Engineer: What surface does this 64-residue minibinder cover? Its target is an ECF-subfamily RNA polymerase sigma-24 subunit from Bacteroidota.

Target: MENHNLADILKGCRRKERAAQKELYRQFYGYAMSVSLRYCDNEDEAIEVANDAFLKVFLNIQRYDADLPFKPWFRRILINTAINHIKKKQKLKISTLMDTEYNIPDTEEILARLGFQELMALVRSLSTAYRTVFNLYVLDGFTHEEISQELGISVGTSKSNLSKARERLRQLIIQQMQQ

Starting binder: DDEDEGYPPEEREYRKTIREFAKEDGEEALEEGRANLRLENSPFAIYLRDASIRFILGLPFRKQ

Predicted complex (target, then binder):
């Protein structure tokens, strides 16, 4: 009975059937961790976010529109849970909006050699503010207006943080090549 | 059930359920999650890597 289809699992979750809840947890825990780890400082925080997100799924499963894909709905719950976690820790303090443009050397050859894990490690090393805007805009498809609403920052601050995240990532990549 | 005191009854039930799942299956599920993140060629990893590279290079994002 390992090959349950998702529709049957979700129906069981609406009925509070423990076996269905366990199967949802087992099938989606890895996905939940993959999203949560992009936003959190460490694995323990990501575990906390993931488990809080499953709590919200179970509390809100009646509101899920079964005509729409489950993963995007769950991803939004995960992202919102991560944002709330970050806000509770007051990790979003943002530096000035005044940055100069830079002529950045071509890093295309360097980037062709980076694996996924190496790249995500660099992203995780960013400050919380830069990492959060990078994840929302670049990886999760939020607009600057949506980021402004979710984080409580101005659109200009969202754009500035994204620009600084790009510059910092380029610097980190160059440093990694020199070693 | 002291650690859940102060939450609504339905939320307390789910909190207990999730703690039990984490205790029973959390290590196996966590290891599967780590394995998925190590997969350089998964569709998810490819998407994330490509989006990041385009951003760092200043290239336009690909449409969906």
């Amino acid at each position: 009975m390992e090959n349950h289809n998702l529709a049957d699992i979700l129906k069981g979750c609406r009925r509070k059937e423990r076996a269905a809840q366990k199967e949802l947890y087992r099938q989606f825990y890895g996905y939940a961790m993959s999203v949560s780890l992009r936003y959190c400082d460490n694995e323990d925080e990501a575990i906390e976010v993931a488990n809080d997100a499953f709590l919200k799924v179970f509390l809100n499963i009646q509101r899920y529109d079964a005509d729409l894909p489950f993963k995007p709905w769950f991803r939004r719950i995960l992202i919102n849970t991560a944002i709330n976690h970050i806000k509770k820790k007051q990790k979003l303090k943002i530096s000035t909006l005044m940055d100069t443009e830079y002529n950045i050397p071509d890093t295309e050859e360097i980037l062709a050699r980076l694996g996924f894990q190496e790249l995500m490690a660099l992203v995780r090393s960013l400050s919380t503010a830069y990492r959060t805007v990078f994840n929302l805009y670049v990886l999760d498809g939020f607009t600057h207006e949506e980021i402004s609403q979710e984080l409580g920052i101005s659109v200009g601050t969202s754009k500035s943080n994204l620009s600084k995240a790009r510059e910092r990532l380029r610097q980190l990549i160059i440093q990694q090549m020199q070693q | 059930d002291d650690e859940d005191e102060g939450y609504p009854p339905e939320e307390r039930e789910y909190r207990k359920t999730i703690r039990e799942f984490a205790k029973e299956d959390g290590e196996e599920a966590l290891e599967e999650g780590r394995a998925n993140l190590r997969l350089e060629n998964s569709p998810f990893a490819i998407y994330l890597r490509d989006a990041s590279i385009r951003f760092i290079l200043g290239l336009p994002f690909r449409k969906q």

Analyst: It covers two largely hydrophobic patches edged with charges. Binder helix 1 lies across target Y25, L55 and F58, and helix 2 across target L111, F116 and V138. Every structure and binding effect described here is computed, not measured.

Engineer: The first trial is L48N. What happens?

Analyst: Binder L48, in helix 2, rests against target F116 and L139. The mutation is predicted to be beneficial and becomes the running best. Asparagine keeps both contacts and hydrogen-bonds to target R38. That may help, although the bond is absent from later models.

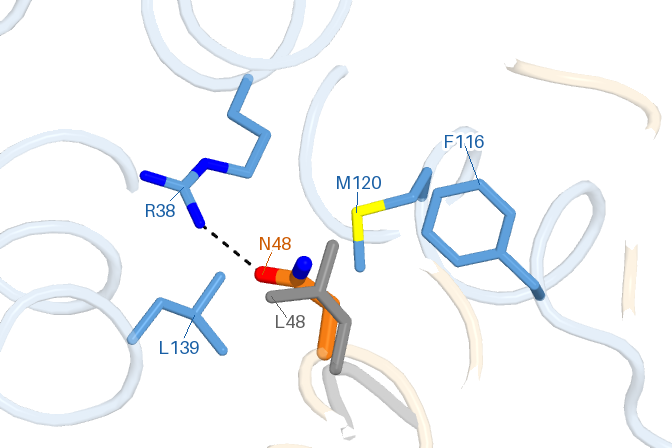
L48N beside target R38, F116, M120 and L139, with the old side chain gray, the new one orange and target residues blue. Only one of the repeated predictions is pictured each time, with dashes for its possible hydrogen bonds; the text follows the consensus of the predictions, so the two can differ.

Engineer: What about E11V with A29L?

Analyst: In helix 1, E11 touches target L55 and L59, and A29 touches target Y29. The pair is predicted to bind much more tightly and is carried forward. V11 retains only L59, while L29 spans target Y25, R26 and Y29. Leucine plausibly fills space that alanine leaves empty, but neither mutation is tested alone.

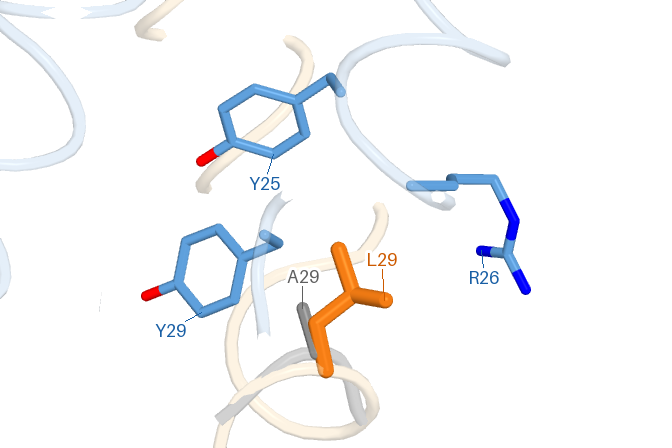
A29L with target Y25, R26 and Y29.

Engineer: And F21N with E28N?

Analyst: Also in helix 1, F21 nestles among target R18, Q21, K22, Y25 and F58, and E28 forms a salt bridge with target R26. The changes are predicted to destabilize the complex greatly. No reliable pose emerges, so the new contacts are unknown. Losing the ring and the charge could both matter.

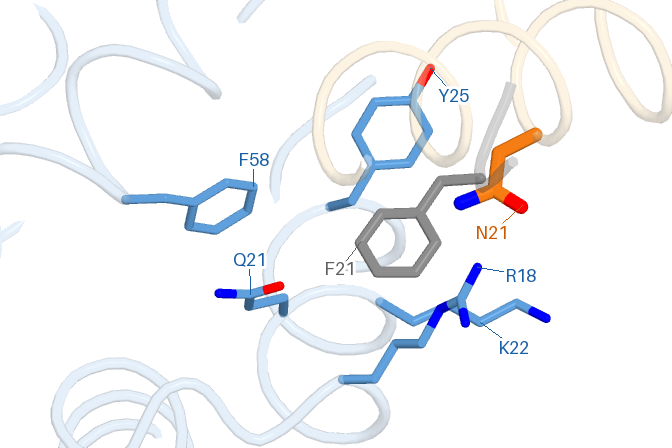
F21N with target R18, Q21, K22, Y25 and F58.

Engineer: How do E40D and I53A fare?

Analyst: Loop residue E40 lies against target G115 and F116 and hydrogen-bonds to the backbone of F116 and Q117. I53, in helix 2, touches target L111 and L119. This variant is predicted to bind more weakly. D40 keeps only the F116 bond and A53 only L111, so shorter reach at either position may be responsible.

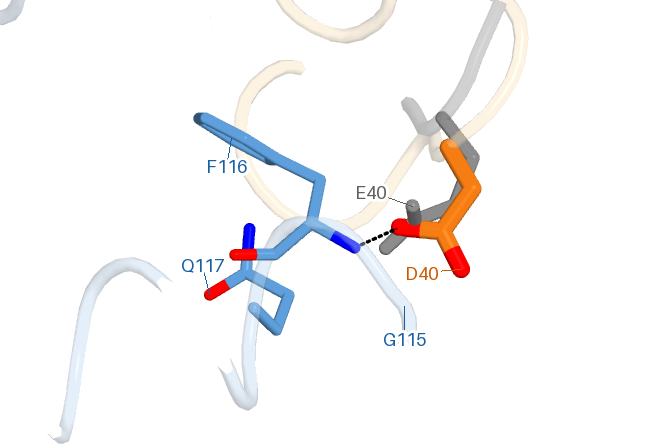
E40D with target G115, F116 and Q117.

Engineer: What comes of N48F with F55V?

Analyst: In the running best, N48 touches target F116, M120 and L139. Further along helix 2, F55 contacts target F134, V138, L162 and R166. The combination is computed to be unfavorable. F48 adds target R38, L119 and V123, but V55 gives up F134 and L162, a loss that may outweigh the added packing.

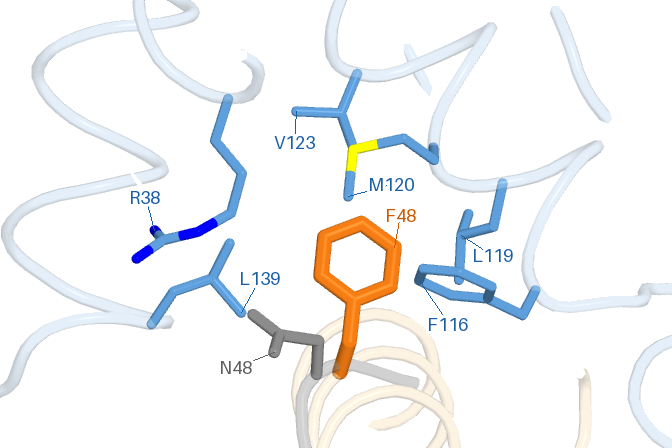
N48F with target R38, F116, L119, M120, V123 and L139.

Engineer: And F21Y with L30Y?

Analyst: F21 occupies its site by target Y25 and F58, while L30, on the same helix, meets target E43 and I47. The pair is predicted to be strongly deleterious. The binder shifts, with Y21 only grazing target P72 and Y30 target Y31. Perhaps one site or both cannot accommodate a larger, hydroxyl-bearing side chain.

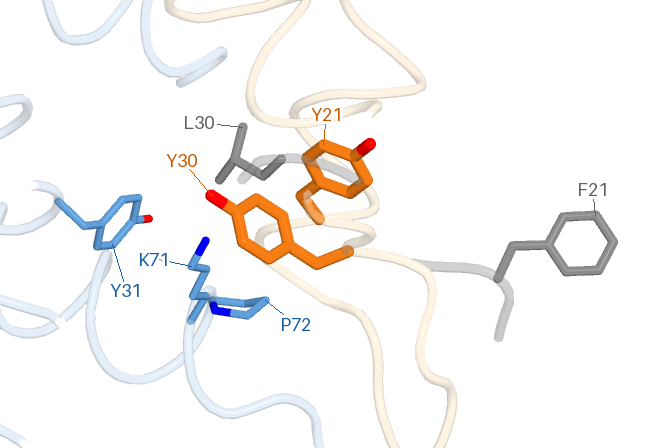
F21Y and L30Y, binders superimposed, with target Y31, K71 and P72.

Engineer: What does I53K do?

Analyst: It replaces the isoleucine lying against target L111 and L119, and is predicted to bind far more weakly. Lysine still touches L111 and hydrogen-bonds to the backbone of target L111 and L114, but the binder moves and its E40 leaves target G115. The cost may lie in that wider rearrangement.

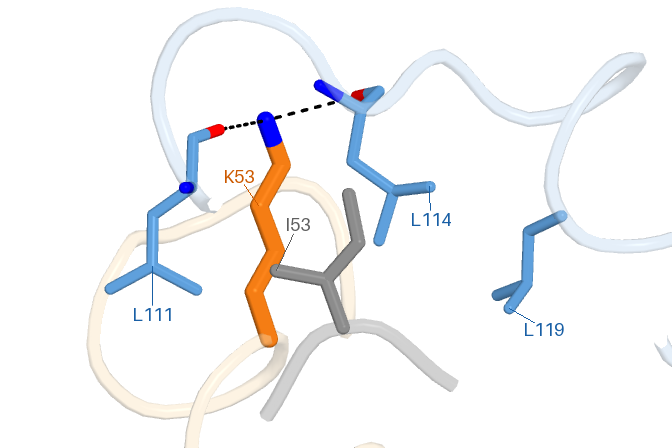
I53K with target L111, L114 and L119.

Engineer: How about E40L with A51F?

Analyst: E40 holds the target backbone at F116 and Q117, while A51, in helix 2, only brushes target V138 and L139. The trial is computed to be highly unfavorable. The pose changes, and neither new residue keeps a consistent contact. Leucine's side chain cannot hydrogen-bond, and phenylalanine may be too bulky here.

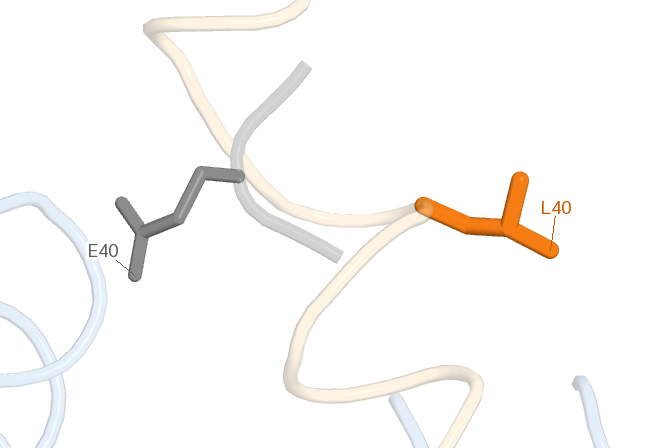
E40L, binders superimposed, with no target residue near enough to draw.

Engineer: And I56L?

Analyst: I56, late in helix 2, touches target L169 and I173, and its backbone hydrogen-bonds to target R166 and R170. The mutation is predicted to destabilize the complex severely. In a displaced pose, leucine lies against target F116, L119, F134 and V138 instead. The two residues are isomers, so branching probably matters.

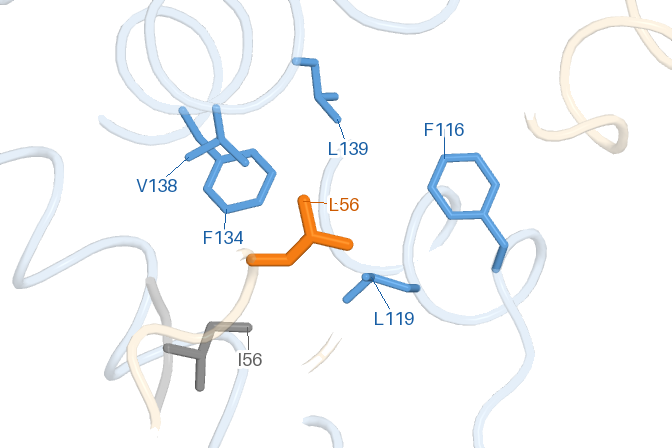
I56L, binders superimposed, with target F116, L119, F134, V138 and L139.

Engineer: What follows from S52A?

Analyst: S52, in helix 2, sits against target L119. The variant is predicted to bind much more weakly. Alanine keeps L119 and adds target F134, while binder Y47 loses its packing and hydrogen bond with target L139. The local contacts do not explain so large an effect.

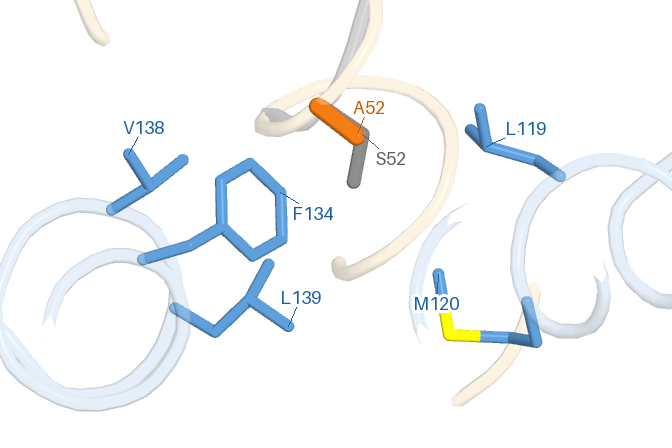
S52A with target L119, M120, F134, V138 and L139.

Engineer: And E28F?

Analyst: E28 pairs with target R26. Replacing it is predicted to be deleterious. Phenylalanine hardly reaches the arginine, which suggests that the salt bridge is lost with little in return.

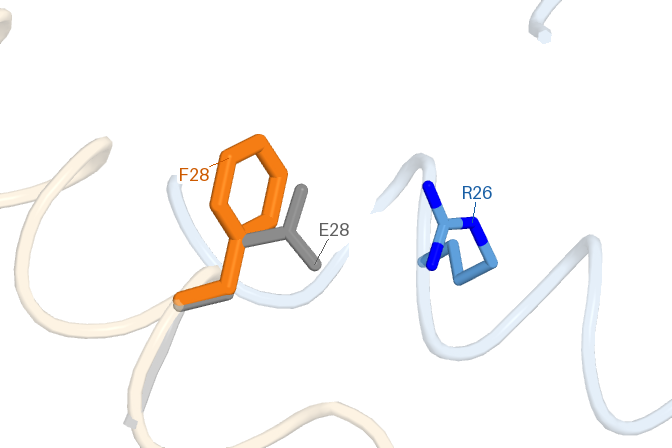
E28F with target R26.

Engineer: What about I53R with F61V?

Analyst: I53 touches target L111 and L119, while loop residue F61 has no consistent partner in the running best. The pair is predicted to stabilize the complex and is carried forward. R53 keeps L111 and hydrogen-bonds to the backbone of target A112 and L114. V61 meets target V138, and binder R62 bonds to the backbone of target Y137. Either mutation could be responsible, and the lysine result argues against positive charge alone.

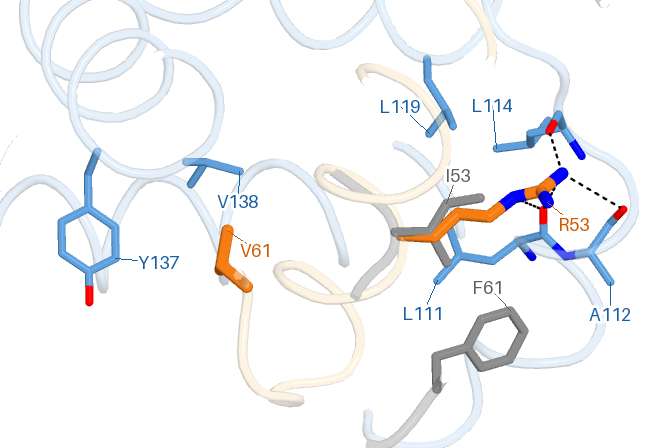
I53R and F61V with target L111, A112, L114, L119, Y137 and V138.

Engineer: From there, what does R53D do?

Analyst: It removes the arginine that engages target L111, A112 and L114, and is computed to be very unfavorable. The binder repositions, with aspartate touching target V138 and forming a salt bridge with target R166. A short carboxylate presumably cannot replace arginine's reach or donate its hydrogen bonds.

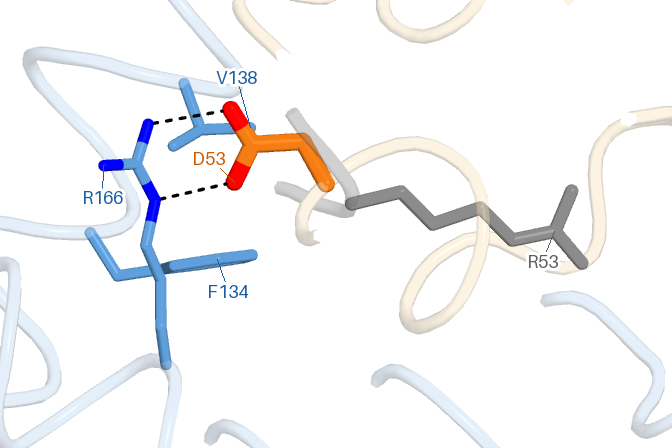
R53D, binders superimposed, with target F134, V138 and R166.

Engineer: And R53W with F55Y?

Analyst: R53 has those same partners, and F55 sits among target F134, V138, L162 and R166. The variant is predicted to bind far more weakly. In an altered pose, W53 spreads over target L111, L114, G115, F116 and L119 without the backbone bonds, and Y55 loses F134 and L162. Tryptophan's bulk or tyrosine's hydroxyl could be the cause.

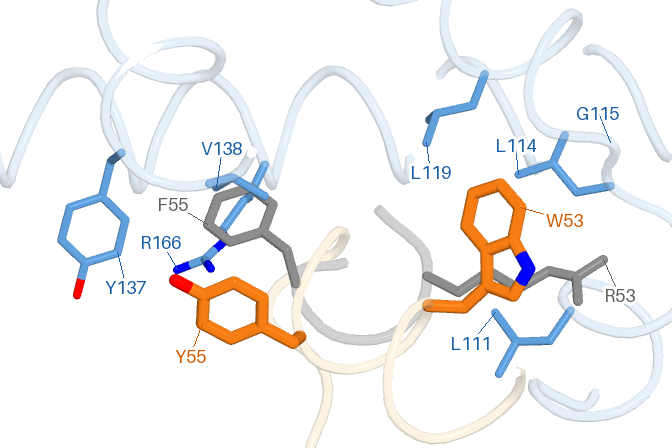
R53W and F55Y with target L111, L114, G115, L119, Y137, V138 and R166.

Engineer: How do Y14T and D25W fare?

Analyst: In helix 1, Y14 covers target L55, F58 and L59, and D25 forms salt bridges with target K22 and R26. The pair is predicted to be deleterious. Both new residues keep those neighbors, but the salt bridges vanish, as do those from binder E24 to target R18 and binder E28 to target R26. Lost charge pairing is a likely cost, and threonine may also bury less surface.

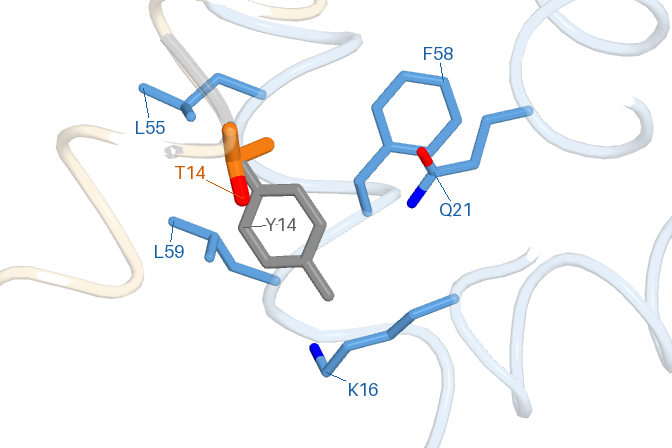
Y14T with target K16, Q21, L55, F58 and L59.

Engineer: Which design is best overall?

Analyst: The one carrying E11V, A29L, L48N, I53R and F61V. It is predicted to bind much more tightly than the start, with a confidently modelled interface.

Final binder: DDEDEGYPPEVREYRKTIREFAKEDGEELLEEGRANLRLENSPFAIYNRDASRRFILGLPVRKQ

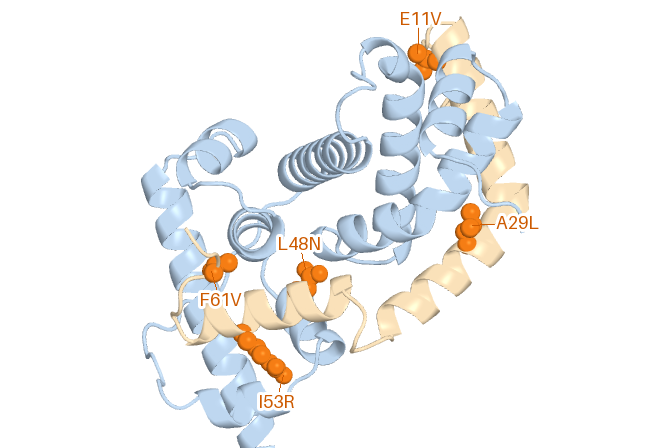
The final complex, with the target pale blue, the binder pale orange and side chains that differ from the start as orange spheres.

Engineer: So what does this target want from a binder?

Analyst: On helix 1, the predictions favor hydrophobic packing from Y14, I18, F21, L29 and L30, edged by acidic E20, E24, D25 and E28 facing target R18, K22 and R26. In the connecting loop, they favor E40, long enough to bond to the target backbone at two residues. On helix 2, they favor polar N48 and S52, phenylalanine at 55 and isoleucine at 56, with R53 accompanied by V61 in the tail. Several of these preferences rest on paired mutations or on contacts alone.

They argue against removing the acidic edge, placing lysine or aspartate at 53, and assuming that similar residues are interchangeable: S52A and I56L each bring new contacts, yet each is predicted to weaken binding greatly.